Engineer: The target is the DUF5605 domain-containing protein from Terrabacteria group, and the binder is a nanobody.

Target sequence: MNPEEVLWWSKGGKLTGSSPDRIAFLRRIVEESPGGVLDPLPSDWDVPCAGVKDDYYLYYFGFNQPKFRNMNRKAGIHYRVEIIDTWNMTVETLPGTYEGSFRIELPGTQYMAVRLTRAVS

Starting nanobody sequence: QVQLQESGGGLVQAGGSLRLSCAASGTGSDIVYAGWYRQAPGKERELVASIYFTGGADYADSVKGRFTISRDNAKNTVYLQMNSLKPEDTAVYYCAVNTPGKRYRFGEMNYWGQGTQVTVSS

The two are predicted to dock like this:
């Protein structure tokens, strides 16, 4: 049983999706990182962050129900921001790019992730 | 609102090459993620190649080393270069894209083209 399946069981809820689909979903998120790897990164919040410094940041909020997060990144690096619902396996890419200090609105539900990917120019 | 125009299909002999193009137009047609799919008669539609906005690409095992997906962001266009074509590559090929501002479920695409026929003769 992979860690994702264990986490789903530990939620106390009913698993309604297919495990192969969830594994494929997570694999694609990892493979979209530069070099196909994720390293632990410092997080400004009380949640895990992984990625590649400056290029790719993935935050996972677990049981938290965030309604927003204020992001502070190095000025001059532009990011595309994606709001990921890991429970329903959905993604939304926010319009435009973001740099420096900016606010991300979130739905206030559990098992959300936020992804920042350095925009190419 | 977003329209996809595929081109480049046709009839080619085995071992030949074709280049498919997919031009996106309309309001909100910025391409975040694009894929080429194919459907042969009597078969399910299958993903052939996909490309993320950063240029990261992925391929079905059956086409690795023969097909190359690429994109031109200035032209808002995605390409599929198909080399060393085989009769089993015969199918209708579809372009599909995801755009910003629309939530999508994993494995789904926001917009689909109408398809272009590729026929590989032996």
């Amino acid at each position: 049983m992979n860690p994702e399946e264990v986490l789903w069981w530990s939620k106390g809820g009913k698993l309604t999706g297919s495990s192969p689909d969830r594994i494929a979903f997570l694999r694609r998120i990892v493979e979209e990182s530069p070099g196909g790897v994720l390293d632990p990164l410092p997080s400004d919040w009380d949640v895990p962050c992984a990625g590649v410094k400056d290029d790719y940041y993935l935050y996972y909020f677990g049981f938290n129900q965030p309604k927003f997060r204020n992001m502070n990144r190095k000025a001059g690096i532009h990011y595309r921001v994606e709001i990921i619902d890991t429970w329903n396996m959905t993604v939304e890419t926010l319009p435009g790019t973001y740099e420096g200090s900016f606010r991300i609105e979130l739905p206030g539900t559990q098992y959300m992730a936020v992804r920042l990917t350095r925009a190419v120019s | 609102q977003v329209q996809l125009q595929e081109s480049g299909g046709g009839l080619v002999q085995a071992g030949g090459s074709l280049r498919l193009s997919c031009a996106a137009s309309g309001t909100g047609s910025d391409i975040v993620y694009a894929g080429w799919y194919r459907q042969a008669p009597g078969k399910e539609r299958e993903l052939v190649a996909s490309i993320y906005f950063t240029g990261g690409a992925d391929y079905a095992d059956s086409v690795k080393g023969r097909f190359t997906i690429s994109r031109d962001n200035a032209k808002n266009t995605v390409y599929l270069q198909m080399n060393s074509l085989k009769p089993e590559d015969t199918a209708v090929y579809y372009c599909a894209v995801n755009t910003p501002g629309k939530r999508y479920r994993f494995g789904e695409m926001n917009y689909w083209g109408q398809g272009t026929q590729v026929t590989v003769s032996s």

Analyst: The complexes and the binding outcomes discussed here all come from structure-based prediction; none of them is a measurement. Numbering runs sequentially along each chain.

Engineer: Trial 1 makes three mutations in the starting design: phenylalanine in place of Asp30 and serine in place of Val32, both in CDR1, and valine in place of Phe106 in CDR3. What do the old residues touch?

Analyst: Binder Asp30 forms a salt bridge with target Arg80, and Val32 packs against target Thr93. Phe106 sits among target Ala24, Phe25, Arg28 and Met89, and its backbone hydrogen-bonds with the backbone of Met89. The triple mutant is predicted to be strongly deleterious, so the starting design remains the incumbent. The new side chains have no reliable modelled placement. One likely factor is charge: phenylalanine cannot replace aspartate's salt bridge with Arg80. The three mutations are not separated.

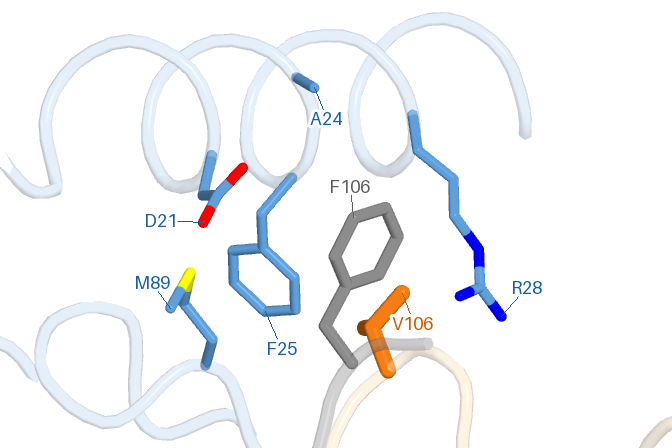
Close-up of valine in place of binder Phe106, near target Ala24, Phe25, Arg28 and Met89; old side chain gray, new one orange, target residues blue. These views use one predicted model apiece and draw its polar contacts as dashes; only those that persist from model to model count as bonds in the text.

Engineer: Trial 2 puts glutamine in place of Tyr52 in CDR2, and alanine in place of Gly101 and asparagine in place of Arg103 in CDR3. What is at stake?

Analyst: Tyr52 packs on target Glu32 and hydrogen-bonds to Glu82 and Arg115. Gly101 pairs backbone to backbone with target Thr93. Arg103 lies along target Thr90, Val91 and Glu92, with a salt bridge to Glu92 and hydrogen bonds to Thr90 and to the backbone of Ile83. In silico, this variant underperforms the incumbent by a wide margin. Its interface cannot be modelled with confidence. Asparagine is uncharged, so losing the attraction to Glu92 probably contributes.

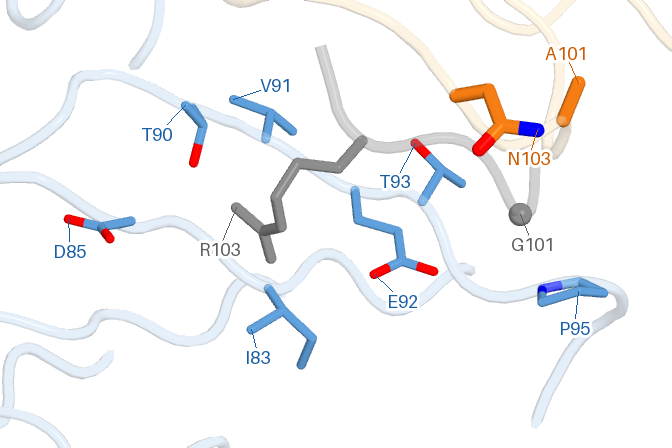
Arginine-to-asparagine at binder position 103 and glycine-to-alanine at 101, laid onto the earlier design's pose, near target Thr90, Glu92 and Thr93.

Engineer: Trial 3 returns to the same incumbent, with proline in place of Tyr52, leucine in place of Phe53 and leucine in place of Phe106.

Analyst: Tyr52 has the contacts just described; its CDR2 neighbor Phe53 packs on target Arg80 and Thr117, and Phe106 fills the Ala24, Phe25, Arg28 and Met89 site. The calculation disfavors the combination heavily. Pro52 makes no lasting contact, Leu53 keeps only Arg80, and Leu106 keeps only Phe25 and Arg28. Proline lacks tyrosine's aromatic ring, which may explain the lost packing on Glu32. How the penalty divides among the three is unknown.

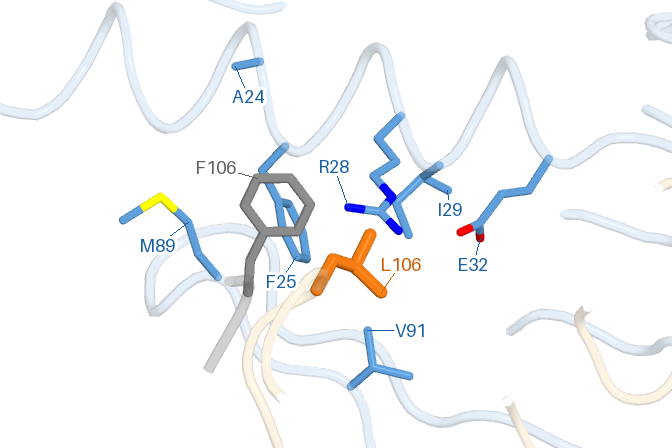
Close-up of leucine in place of binder Phe106, with target Phe25, Arg28 and Met89 among the residues drawn.

Engineer: Trial 4 is a pair: alanine in place of Val32 and glutamine in place of Arg105.

Analyst: Val32 rests on target Thr93. Arg105, in CDR3, packs on target Thr90 and its side chain hydrogen-bonds to the backbone of Asn88. The pair is expected to reduce affinity greatly, and the incumbent stands. Neither replacement has a dependable modelled position. Alanine is smaller than valine and offers less surface to Thr93, a plausible but unproven contributor.

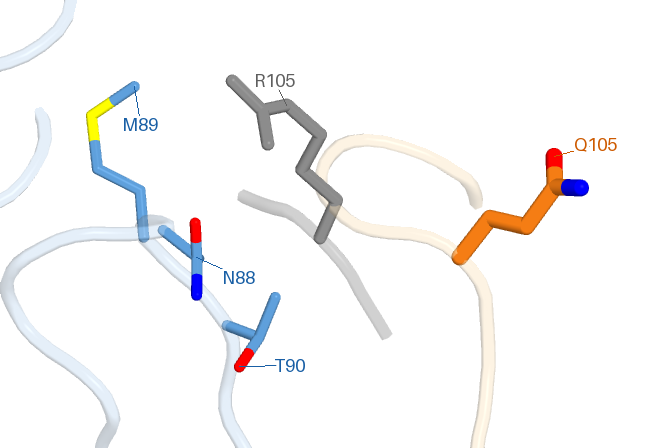
Glutamine in place of binder Arg105, laid onto the earlier design's pose, near target Asn88, Met89 and Thr90.

Engineer: Trial 5 uses larger or similar-sized side chains: isoleucine in place of Val32, arginine in place of Phe53 and tyrosine in place of Phe106.

Analyst: The originals cover target Thr93, the Arg80 and Thr117 patch, and the Phe25 site respectively. This is expected to be a much weaker binder than the incumbent, even though many contacts survive. Ile32 still packs on Thr93, and Tyr106 keeps its backbone bond to Met89 and most of its packing. Arg53 gains a hydrogen bond to Thr117 but sits close to target Arg80. Repulsion between those two positive charges is the likeliest visible problem.

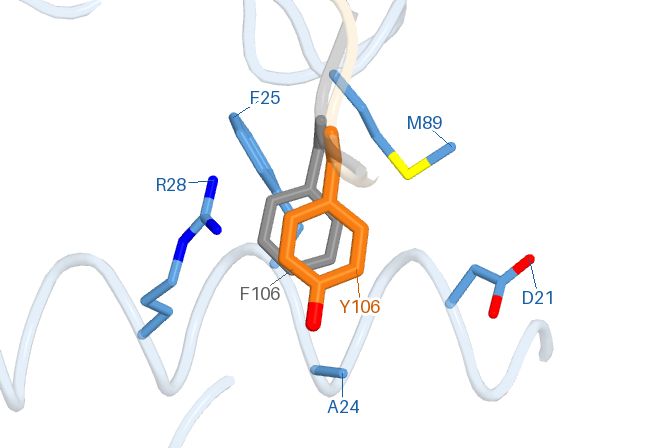
Close-up of tyrosine in place of binder Phe106, with target Ala24, Phe25, Arg28 and Met89 among the residues drawn.

Engineer: Trial 6 puts phenylalanine in place of Tyr52 and lysine in place of Arg105.

Analyst: Tyr52 packs on target Glu32 and hydrogen-bonds to Glu82 and Arg115; Arg105 packs on Thr90 and bonds to the backbone of Asn88. The pair is predicted to be neutral, so neither mutation is carried forward. Phe52 still packs on Glu32 and Lys105 on Thr90, while the listed hydrogen bonds disappear. Retaining an aromatic ring at 52 and a positive charge at 105 may be enough here.

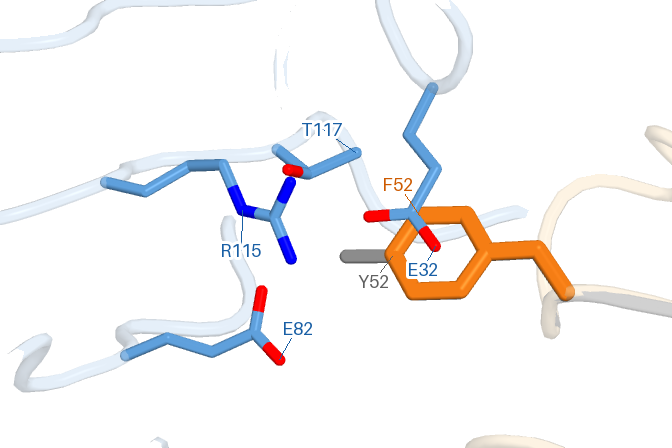
Close-up of phenylalanine in place of binder Tyr52, near target Glu32, Glu82, Arg115 and Thr117.

Engineer: Trial 7 changes three CDR3 residues: valine in place of Pro100, leucine in place of Gly101 and threonine in place of Arg105.

Analyst: Pro100 only grazes target Arg80, Thr93, Leu94 and Pro95. Gly101 makes the backbone pairing with Thr93, and Arg105 reaches Thr90 and Asn88. The triple mutant falls far short of the incumbent in the calculation, with no clear placement for the altered loop. Leucine adds bulk where glycine has no side chain, which could disturb the close approach to Thr93.

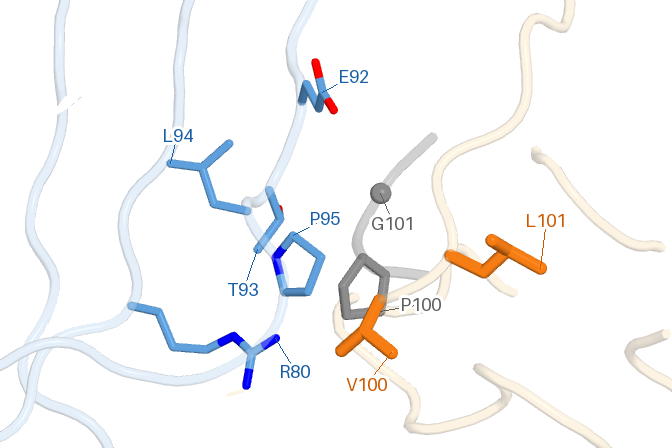
Valine in place of binder Pro100 and leucine in place of Gly101, laid onto the earlier design's pose, near target Arg80, Thr93 and Pro95.

Engineer: Trial 8 keeps leucine in place of Gly101 but pairs it with lysine in place of Arg105. Does that help separate the effects?

Analyst: The old contacts are the same: Gly101 with the Thr93 backbone, Arg105 with Thr90 and Asn88. The pair is predicted to be severely deleterious, again without a credible pose. Since lysine at 105 was tolerated alongside phenylalanine at 52, suspicion falls on the bulk of leucine at 101. That is a comparison across trials, not a test of leucine alone.

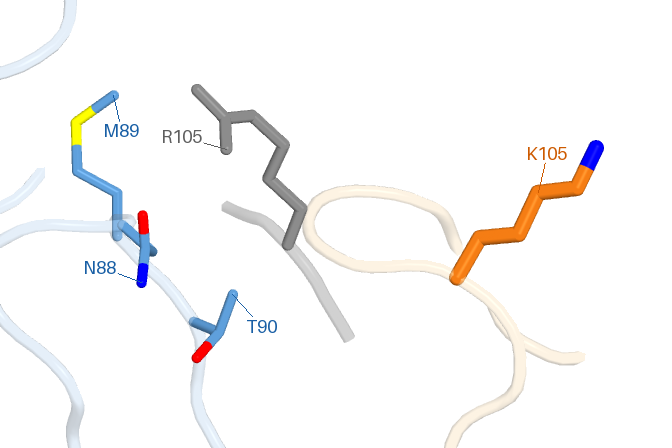
Lysine in place of binder Arg105, laid onto the earlier design's pose, near target Asn88, Met89 and Thr90.

Engineer: Trial 9 tries valine in place of Pro100, asparagine in place of Gly101 and phenylalanine in place of Lys102.

Analyst: Pro100 and Gly101 face the Thr93 to Pro95 stretch of the target, while Lys102 lightly touches Val91 and Glu92. The calculation disfavors this variant by a large margin. Asn101 keeps the backbone bond to Thr93, and both Val100 and Asn101 now pack on Pro95. Elsewhere, Arg103 loses its hydrogen bonds to the backbones of Ile83 and Thr90. The added side chain at 101 may shift the loop, but the contacts do not prove it.

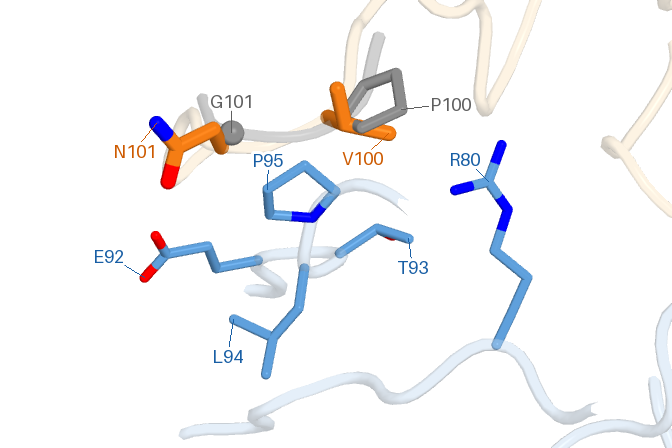
Close-up of valine in place of binder Pro100 and asparagine in place of Gly101, near target Thr93, Leu94 and Pro95.

Engineer: Trial 10 combines tryptophan in place of Tyr52, asparagine in place of Tyr104 and leucine in place of Phe106.

Analyst: Tyr52 serves Glu32, Glu82 and Arg115. Tyr104 packs on target Val91, pairs with its backbone and hydrogen-bonds to Arg28; Phe106 occupies the Phe25 site. The variant is expected to bind far more weakly than the incumbent, and its contacts cannot be resolved. Asparagine is smaller and more polar than tyrosine, so poorer packing on Val91 is one reasonable inference.

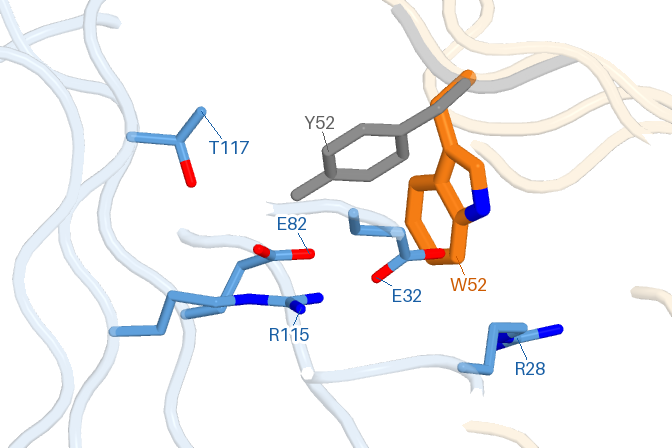
Tryptophan in place of binder Tyr52, laid onto the earlier design's pose, near target Glu32, Glu82 and Arg115.

Engineer: Trial 11 places glycine in place of Ala34 in CDR1 and histidine in place of Asp58 in CDR2.

Analyst: Ala34 has no lasting target contact. Asp58 lies near target Glu31, one negative charge beside another. The pair outperforms the incumbent in silico and replaces it, so both mutations carry forward. His58 lightly touches Arg28; Tyr33 now packs on and hydrogen-bonds to Glu32, and Tyr52 gains a hydrogen bond to Thr117. Removing the repulsion at Glu31 is the likely benefit, though glycine's share is untested.

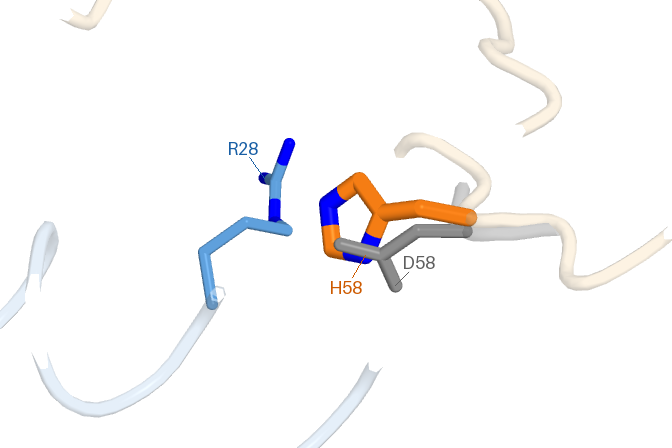
Close-up of histidine in place of binder Asp58, near target Arg28.

Engineer: Trial 12 builds on that new incumbent: alanine in place of Val32, phenylalanine in place of Tyr33 and asparagine in place of Phe53.

Analyst: Val32 packs on Thr93, Phe53 on Arg80 and Thr117. Tyr33 now packs on target Glu32 and hydrogen-bonds to Glu32 and Arg115. The triple mutant is predicted to be much worse, with no dependable arrangement at the interface. Asparagine is smaller and more polar than phenylalanine, so reduced packing at 53 may contribute.

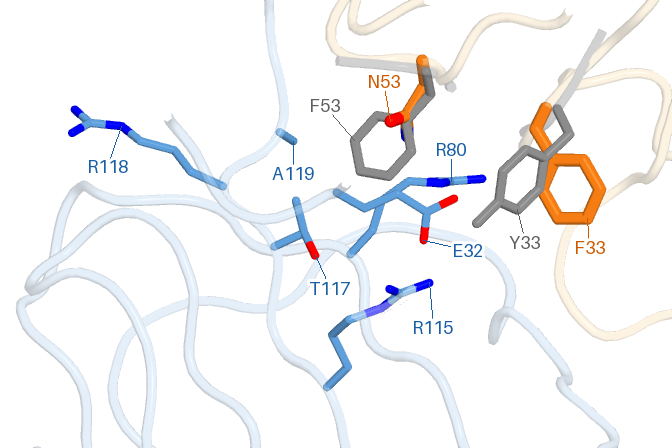
Phenylalanine in place of binder Tyr33 and asparagine in place of Phe53, laid onto the earlier design's pose, near target Glu32, Arg80, Arg115 and Thr117.

Engineer: Trial 13 has tryptophan in place of Phe53, aspartate in place of Lys102 and asparagine in place of Phe106.

Analyst: Phe53 covers Arg80 and Thr117, Lys102 brushes Val91 and Glu92, and Phe106 packs on Ala24, Phe25 and Arg28. The combination underperforms badly in silico, leaving the incumbent unchanged. The new contacts are unresolved. Small, polar asparagine is a poor substitute for an aromatic ring beside Phe25, which probably accounts for part of the loss.

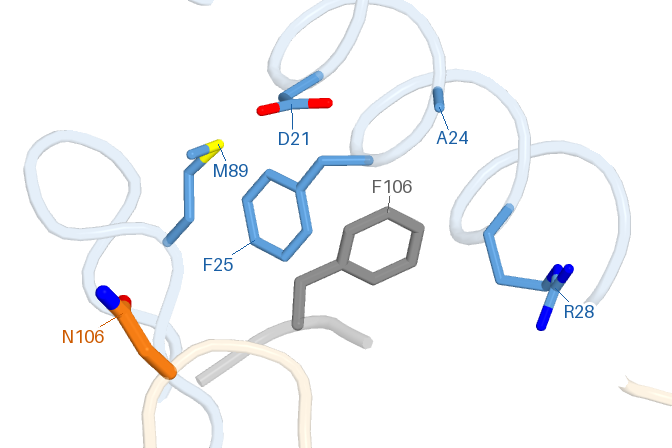
Asparagine in place of binder Phe106, laid onto the earlier design's pose, with target Ala24, Phe25, Arg28 and Met89 among the residues drawn.

Engineer: Trial 14 tests glycine in place of Val32 with histidine in place of Phe106.

Analyst: These are the Thr93 contact and the Phe25 site again. The pair is expected to reduce affinity sharply, and no firm pose emerges. Glycine has no side chain to pack on Thr93, while histidine is more polar than phenylalanine; the first point is the simpler inference, but the two remain entangled.

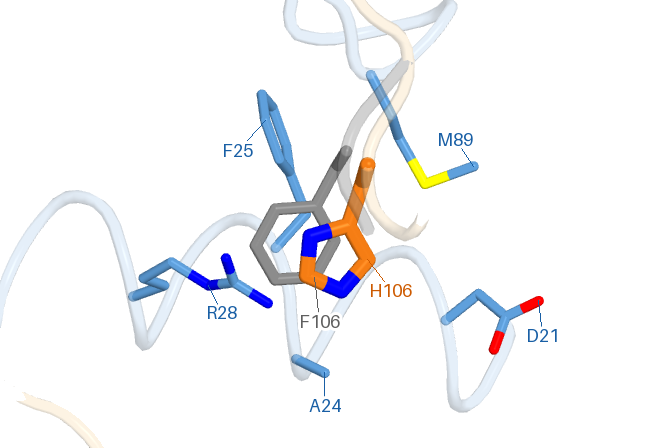
Close-up of histidine in place of binder Phe106, with target Ala24, Phe25, Arg28 and Met89 among the residues drawn.

Engineer: Trial 15 puts leucine in place of Tyr33, leucine in place of Phe53 and lysine in place of Arg103.

Analyst: Tyr33 engages Glu32 and Arg115, Phe53 packs on Arg80 and Thr117, and Arg103 packs along Thr90 to Glu92 with a salt bridge to Glu92. The calculation favors this variant over the incumbent, and all three mutations carry forward. Leu33 barely meets Glu32, but Leu53 retains both packing partners and Lys103 still packs on Thr90 and Glu92. Thr54 gains a hydrogen bond to the backbone of Glu32 and packing on Pro34. Leucine's hydrophobic character plausibly suits position 53; the source of the overall gain is not isolated.

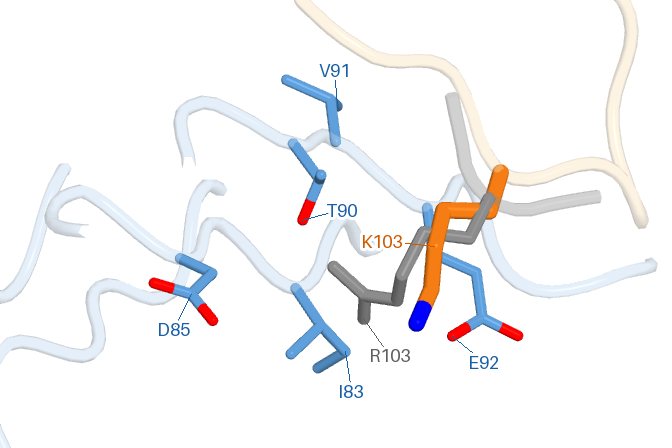
Close-up of lysine in place of binder Arg103, with target Thr90, Val91 and Glu92 among the residues drawn.

Engineer: Trial 16 starts from this latest incumbent, with phenylalanine in place of Val32, tyrosine in place of Ala57 and methionine in place of Gly101.

Analyst: Val32 packs on Thr93, Ala57 lightly touches target Glu31, and Gly101 pairs with the Thr93 backbone. The variant is predicted to be far weaker than the incumbent. Yet Phe32 spreads over Arg80, Glu82 and Thr93, and Met101 keeps the backbone bond while packing on Pro95. Pro100 loses its packing on Arg80. Excess bulk in this region is a possible cause, but the contacts alone do not explain so large a drop.

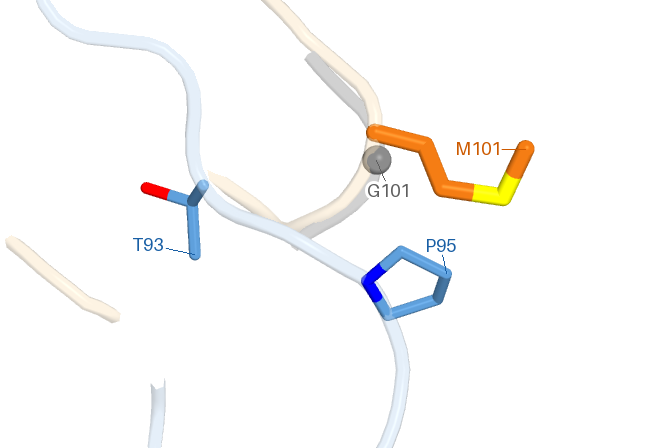
Close-up of methionine in place of binder Gly101, near target Thr93 and Pro95.

Engineer: Which design finishes as the best?

Analyst: The product of trial 15, carrying Leu33, Gly34, Leu53, His58 and Lys103. It is predicted to be a far stronger binder than the starting design.

Final nanobody sequence: QVQLQESGGGLVQAGGSLRLSCAASGTGSDIVLGGWYRQAPGKERELVASIYLTGGAHYADSVKGRFTISRDNAKNTVYLQMNSLKPEDTAVYYCAVNTPGKKYRFGEMNYWGQGTQVTVSS

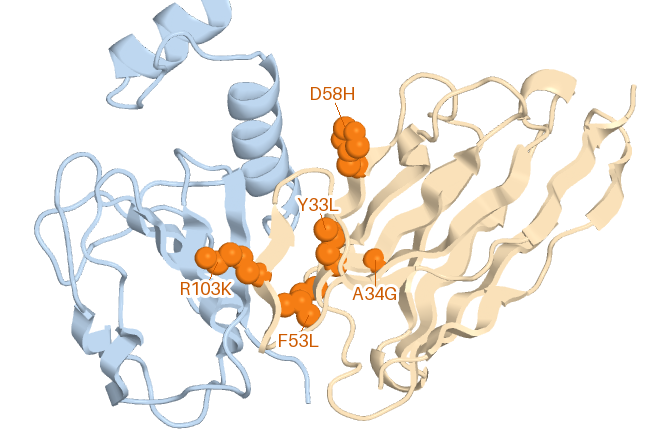
The whole final complex, target pale blue and binder pale orange, with side chains that differ from the starting design shown as orange spheres.

Engineer: What, then, does this target want from a binder?

Analyst: The predictions favor an aromatic side chain at 106 against target Ala24, Phe25 and Arg28. Phenylalanine stays there throughout; every replacement tried came in a losing combination, even tyrosine. At 52, they favor an aromatic ring near Glu32: phenylalanine was tolerated, whereas tryptophan failed in a mixed variant. Position 53 wants hydrophobic packing on Arg80 and Thr117, with leucine acceptable and a positive charge best avoided.

Keep glycine at 101 beside Thr93, since every larger residue tried there accompanied a large loss. Keep valine at 32 too, although its alternatives were never tested alone. A positive side chain suits 103 near Glu92, and lysine can stand in for arginine at 105. Retaining Asp30 opposite Arg80 and Tyr104 against Val91 is prudent, but each was challenged only once, alongside other mutations. At 58, avoid a negative charge facing Glu31; histidine is favored, and in the final model it hydrogen-bonds to that glutamate.